The binder covered a patch of a bacterial DUF2750 domain-containing protein where strands rich in aromatic and aliphatic side chains met helices carrying both greasy and charged ones. All structures and binding effects described here were computed, not measured.

Target sequence: MQLEELKGKLALFKFAEEIRDDLPLFQLYKDEVWAVVTGIDDVGIWIENPSYELGVWWDDQGDLIPPNKQVKEKVKANILIPWRFIKAVMSVEDERFQKVKSKQLPGFQVYR

Starting minibinder, 68 residues: MVKELFVFYFDKNTTKEEMIEILSKYFDIEDRDFYGDKPKKVNLKKDGKEKKARVSRLKNIIKIEIIE

Predicted complex (target, then binder):
């Protein structure tokens, strides 16, 4: 696989089992996610989540706010995923997947 | 208003020092910015420009919100 060729393209990501229970904290509700690759380096792969739900994790007393009680707004997020979290990255040659408009790009919860 | 959002995921075994080392590849960030779990307002340099940001941590996830 030529990783540099993924930049700017939609790819299918399969995540490692050791982070599976943490996936909801990353707003990844499946162990397989379609995401646009925005960068690649020696630390990991950068992906875009166009509808990341940005919320406040901690209250004023330093206690964790449960996810269902957090006030959230959707923002475009640039997300670095270290290589050890990635079991596989699969390129898709089907042009229908590679021509998805940015407004229609699925976040980490896409293709349910 | 948040202008840009950067989210970093780390392995559960990643130390604070390792997190700072990795983040320093992308931002001019110091150890004091990571004291405690509460969000901290900081000034960061990205691409040679100083920006106002909010840094927050939840276990192995670090969010950097560029506010400007």
């Amino acid at each position: 696989m030529q990783l540099e060729e993924l930049k700017g393209k939609l790819a299918l990501f399969k995540f490692a089992e050791e982070i599976r229970d943490d996936l909801p904290l990353f707003q990844l509700y499946k162990d397989e996610v379609w995401a646009v690759v925005t960068g690649i380096d020696d630390v990991g792969i950068w992906i875009e989540n166009p509808s990341y739900e940005l919320g406040v994790w901690w209250d004023d007393q330093g206690d964790l706010i449960p996810p269902n009680k957090q006030v959230k707004e959707k923002v475009k997020a640039n997300i670095l995923i270290p290589w050890r979290f990635i079991k596989a990255v699969m390129s898709v040659e089907d042009e229908r997947f590679q021509k998805v408009k940015s407004k229609q790009l699925p976040g980490f919860q896409v293709y349910r | 208003m948040v202008k840009e959002l950067f989210v970093f995921y780390f392995d559960k075994n990643t130390t604070k020092e390792e997190m700072i080392e990795i983040l320093s590849k992308y931002f001019d960030i110091e150890d004091r910015d990571f004291y405690g779990d509460k969000p901290k307002k900081v000034n960061l340099k990205k691409d040679g420009k100083e920006k106002k940001a909010r840094v927050s941590r939840l276990k192995n996830i670090i969010k950097i919100e560029i506010i400007e």

The binder's first strand paired with the target's backbone at Asn78 and Leu80, while its first helix lay against target Asp41, Asp42 and Val43. Each round made swaps in the working design, the best binder so far, and they were kept only if predicted binding improved.

When the first round introduced Leu5Trp and Phe6Thr, predicted binding became far looser. On the pairing strand, Leu5 had nestled against target Tyr52, Val75 and Ala77, and Phe6 against target Trp46 and Asn78. The variant could not be placed reliably. An indole may have crowded the first site, or threonine left the second poorly covered.

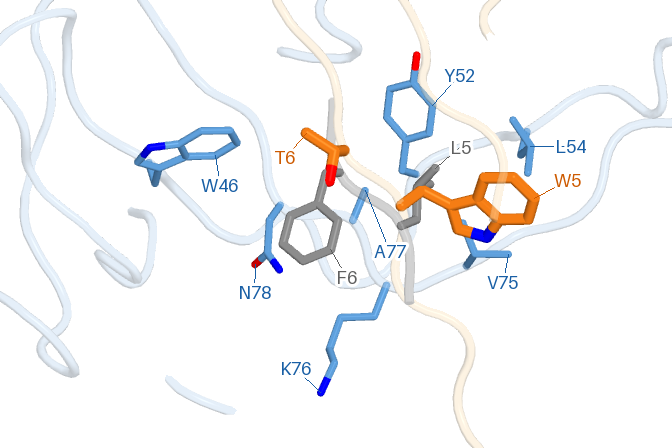
Leu5Trp and Phe6Thr near target Trp46, Tyr52, Val75 and Ala77, with old side chains gray, new ones orange and target residues blue. Here and below, any dashes link polar atoms that lie close in one sampled model; the text counts only contacts that most of the models share.

Given Phe8Trp, Ile22Val and Leu58Met, the binder was expected to bind worse. Trp8 still met target Trp46 and Leu80, but the shorter Val22 on the helix only grazed target Val43, and position 58 lost its faint contact with target Leu25. Thinner hydrophobic packing was one plausible cause.

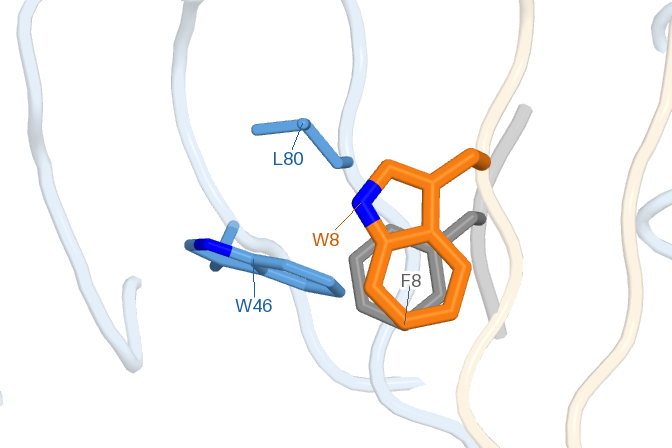
Phe8Trp beside target Trp46 and Leu80.

Computed against the working design, Asp11Ala with Tyr26Phe was strongly negative for binding. Asp11, in a loop, had formed a salt bridge with target Arg84, and Tyr26, on the helix, a hydrogen bond to target Asp41. Neither replacement could supply those polar links, which may explain why no dependable complex emerged.

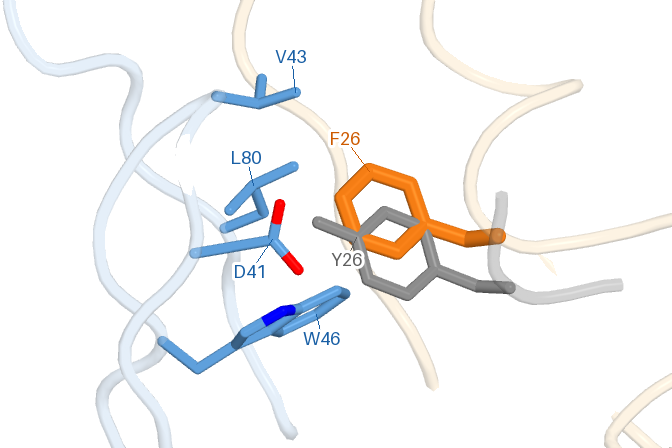
Tyr26Phe among target Asp41, Val43, Trp46 and Leu80.

Val2Ser and Leu58Val rendered the modelled binder far less sticky, with no settled position on the target. Val2 had rested on target Leu54, whereas Leu58 had merely brushed target Leu25. Serine's poor match to a greasy neighbour seemed the likelier cause, though the swaps were not separated.

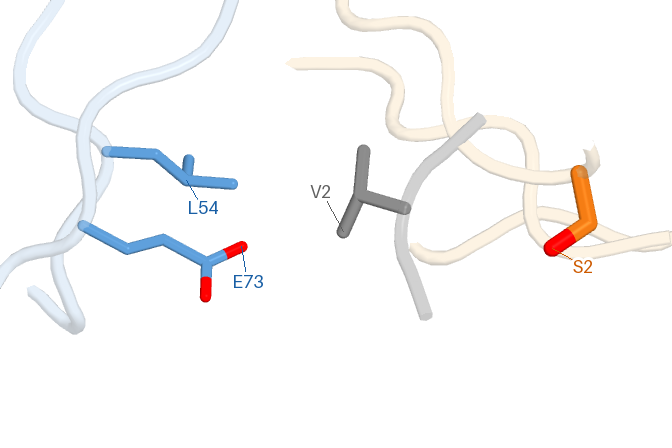
Val2Ser near target Leu54 and Glu73, with the variant laid onto the earlier design's pose.

With Asp11Glu and Lys41Val introduced, the prediction was tighter binding. Glu11 kept the salt bridge to target Arg84 and the packing against target Phe85, and the longer side chain may have eased repulsion from target Glu18, which had lain close to Asp11. Val41, on the second strand, came lightly against target Asp59, Asp60 and Gly62. Both swaps entered the working design.

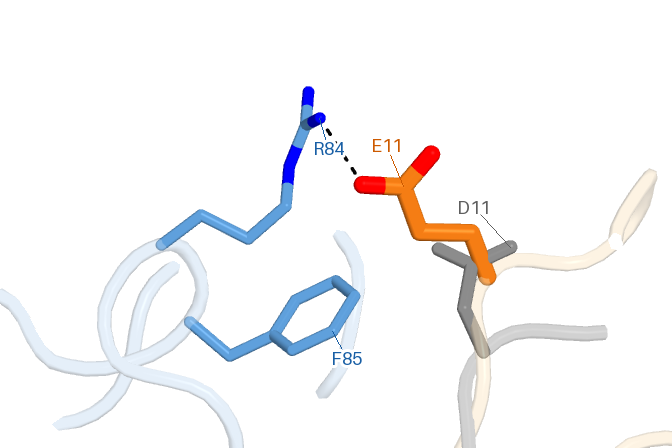
Asp11Glu beside target Arg84 and Phe85.

A binder given Leu5Arg and Glu65Ala was predicted to bind far worse, and its placement became uncertain. Arginine would have brought a charge into the hydrophobic site formed by target Tyr52, Val75 and Ala77. Alanine, on the fourth strand, removed most of a side chain that had leaned on target Leu54.

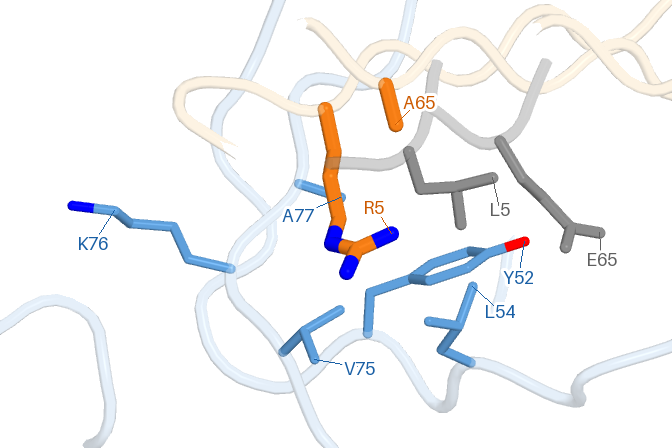
Leu5Arg and Glu65Ala near target Tyr52, Leu54, Val75 and Ala77.

The computed comparison for Val2Gln and Lys12Ile came out negative. Gln2 gave up valine's packing on target Leu54 and Val75, and Ile12 lost a glancing contact with target Asp22. The binder shifted, gaining contacts through Val7 and Tyr9 but losing a hydrogen bond from Leu5 to target Asn78. As with serine, a polar residue seemed ill suited to position 2.

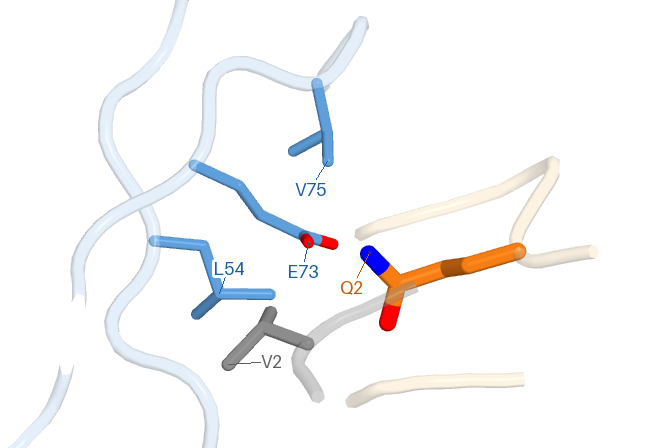
Val2Gln near target Leu54, Glu73 and Val75, with the old binder laid onto the new pose.

Glu4Trp and Tyr26Trp left the binder with much less predicted affinity and no trustworthy arrangement on the target. Glu4 had hydrogen-bonded to target Asn78, and Tyr26 had combined its bond to target Asp41 with packing on target Trp46 and Leu80. Bulky indoles probably could not reproduce that geometry.

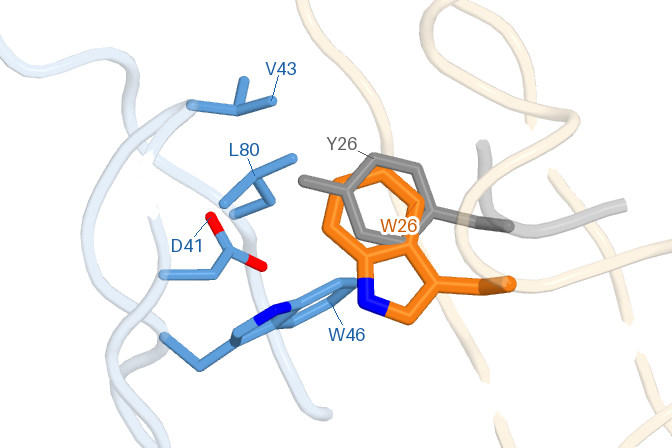
Tyr26Trp among target Asp41, Val43, Trp46 and Leu80.

Introducing Phe6Trp, Glu11Gln and Glu65Met gave far looser modelled binding. Glutamine lacked the charge that had paired with target Arg84, while the other swaps altered side chains lying on target Trp46 and Leu54. Without a credible structure, the loss could not be assigned to any one of them.

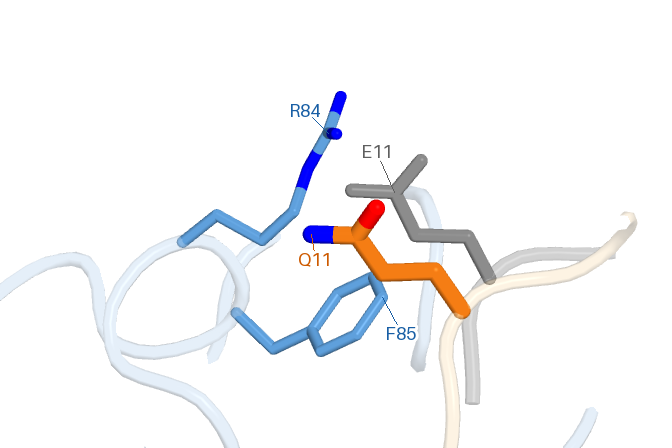
Glu11Gln beside target Arg84 and Phe85.

Once given Leu5Gln and Ile67Lys, the binder was expected to bind much worse, and it found no clear seat. Ile67 had only skimmed target Asp60, so suspicion fell on the polar amide facing target Tyr52, Val75 and Ala77. Bulky, charged and neutral polar replacements for Leu5 had now all accompanied large losses.

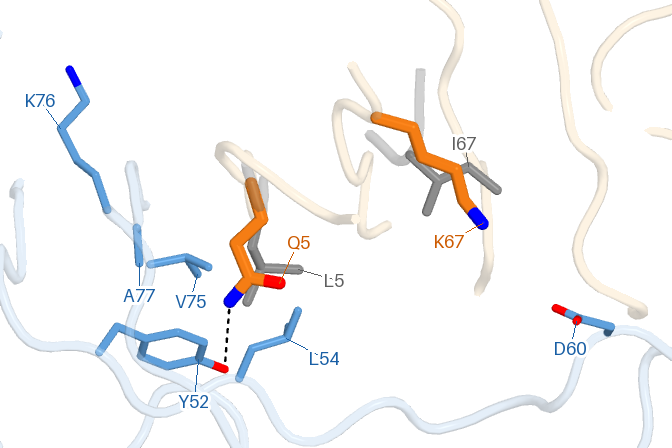
Leu5Gln and Ile67Lys near target Tyr52, Asp60, Val75 and Ala77.

Set against the working design, Tyr9Pro with Lys59Ser computed as positive for binding. Tyr9 had hydrogen-bonded to target Asp22 and to the backbone of target Leu80. Proline, lacking both hydroxyl and amide hydrogen, surrendered these bonds and sat against target Phe26, Ile79 and Phe85, while binder Lys12 settled onto target Asp22. The compact, rigid ring may have suited this hydrophobic spot, although Ser59, with no lasting contact, could have helped indirectly. Both swaps were kept.

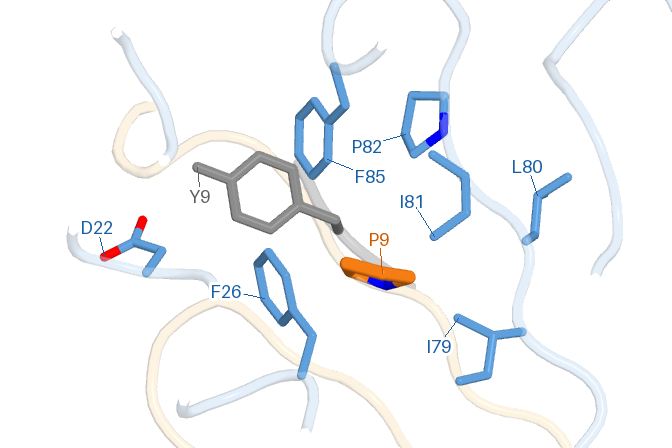
Tyr9Pro among target Asp22, Phe26, Ile79, Leu80 and Phe85.

Pro39Asp and Ile61Gly made the binder less sticky in the prediction. Pro39, in a loop, had lain against target Trp58, and Ile61, on the fourth strand, against target Leu25 and Phe26. Their replacements scarcely reached the two aromatic rings, and new packing by binder Leu58 and Lys63 apparently did not compensate.

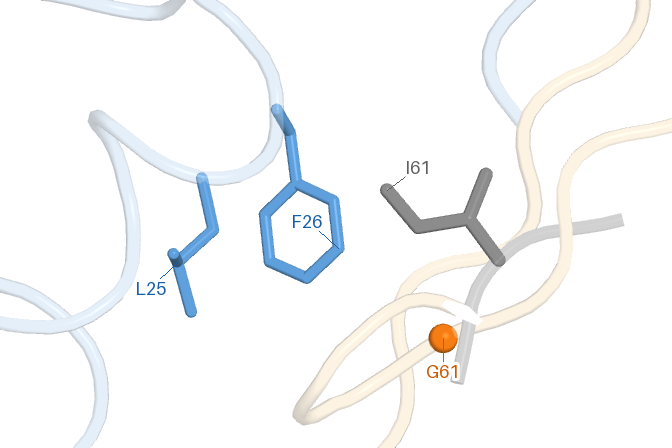
Ile61Gly beside target Leu25 and Phe26.

When Met1Ser, Leu58Asp and Lys63Leu went in, computed binding tightened. Of these positions only 63, on the fourth strand, held a steady contact, meeting target Tyr52 before and after. Leucine plausibly offered that ring a better nonpolar partner than lysine, though its effect was not isolated. Binder Val2 also moved from target Leu54 to Val75. All three swaps were carried forward.

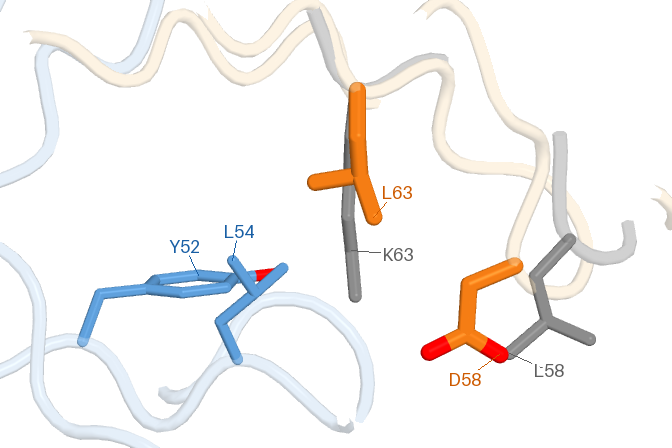
Lys63Leu and Leu58Asp, shown with target Tyr52 and Leu54.

Given Phe8Leu and Ser59Gly, the binder was predicted to bind less well. Leu8 still touched target Trp46 and Leu80, but without an aromatic face, and Gly59 lost a slight loop contact with target Leu25. Binder Glu11 also stopped packing against target Arg84 and Phe85, suggesting a disturbance beyond the swapped sites.

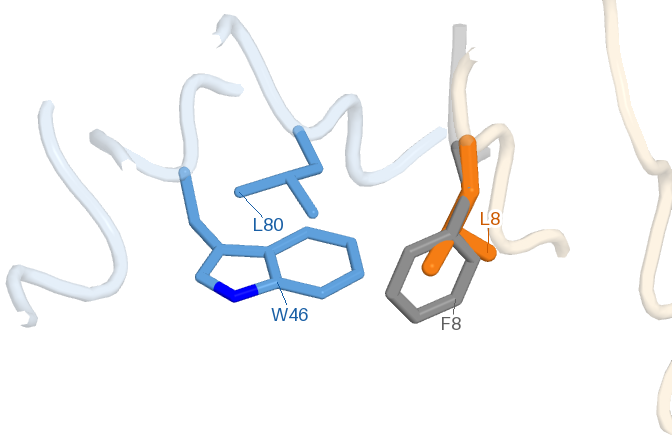
Phe8Leu beside target Trp46 and Leu80.

The calculation for Val7Ile with Ser59Gly was negative relative to the working design. Ile7 preserved valine's backbone pairing and its contacts with target Tyr52 and Ile79, and also reached target Phe26. Elsewhere, binder Lys12 lost its salt bridge to target Asp22, a cost that may have outweighed the added packing.

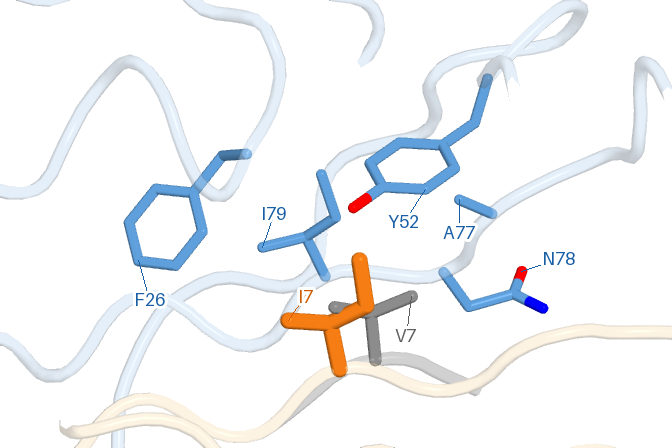
Val7Ile among target Phe26, Tyr52 and Ile79.

Together, Val7Ile, Phe8Leu and Ser59Gly weakened the binder's modelled hold. Ile7 again reached target Phe26, and Glu11 again lost its packing on target Arg84 and Phe85. Because this round and the previous two shared Ser59Gly, a more flexible loop could have explained all three as readily as the strand swaps.

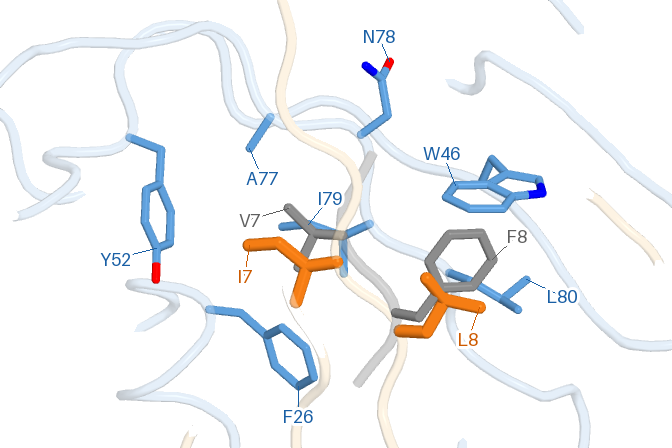
Val7Ile and Phe8Leu near target Phe26, Trp46, Tyr52, Ile79 and Leu80.

On introducing Phe6Gln and Phe10Asp, the expectation was far looser binding. The binder shifted, and Gln6 lay on target Leu80 instead of Trp46 and Asn78. Phe10 had lightly touched target Phe26 and Phe85, whereas Asp10 made a backbone hydrogen bond to target Asp22 and brought like charges together. Lost aromatic packing and repulsion probably both contributed.

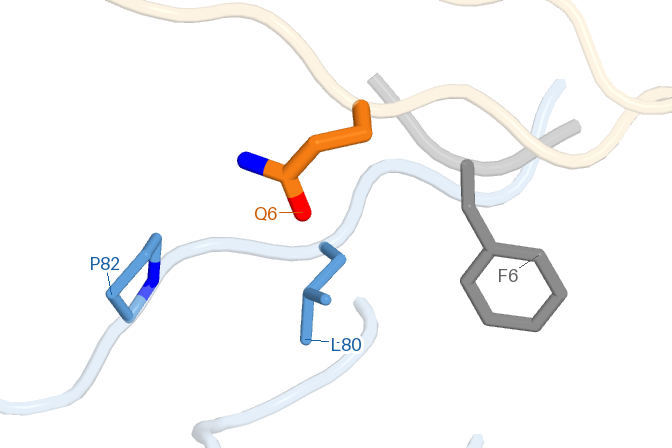
Phe6Gln near target Leu80 and Pro82, with the old binder laid onto the new pose.

The best design thus carried Met1Ser, Tyr9Pro, Asp11Glu, Lys41Val, Leu58Asp, Lys59Ser and Lys63Leu. It was predicted to bind far better than the start, through a confidently modelled interface.

Final sequence: SVKELFVFPFEKNTTKEEMIEILSKYFDIEDRDFYGDKPKVVNLKKDGKEKKARVSRDSNIILIEIIE

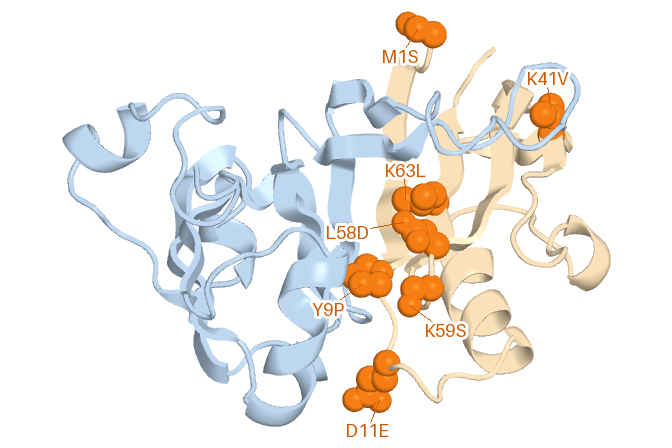
The final complex, with the target pale blue, the binder pale orange and side chains that differ from the start as orange spheres.

The predictions favored a binder strand paired with target Asn78 and Leu80 and lined with closely fitted hydrophobic side chains: Leu5 and Val7 toward target Tyr52, Phe6 and Phe8 on target Trp46, and Pro9 against target Phe26 and Phe85. Around that strand they favored nonpolar packing from binder Val2, Ile22, Pro39, Ile61 and Leu63. Polar links completed the interface, joining binder Tyr26, Glu11 and Lys12 to target Asp41, Arg84 and Asp22, respectively.

Since swaps always came in groups, the warnings remained inferences. In the binder, the predictions argued against tryptophan at positions 5, 6, 8 and 26, polar residues at 2, 5 and 6, an acid at 10, loss of the acid at 11 or the hydroxyl at 26, and glycine at 59 or 61.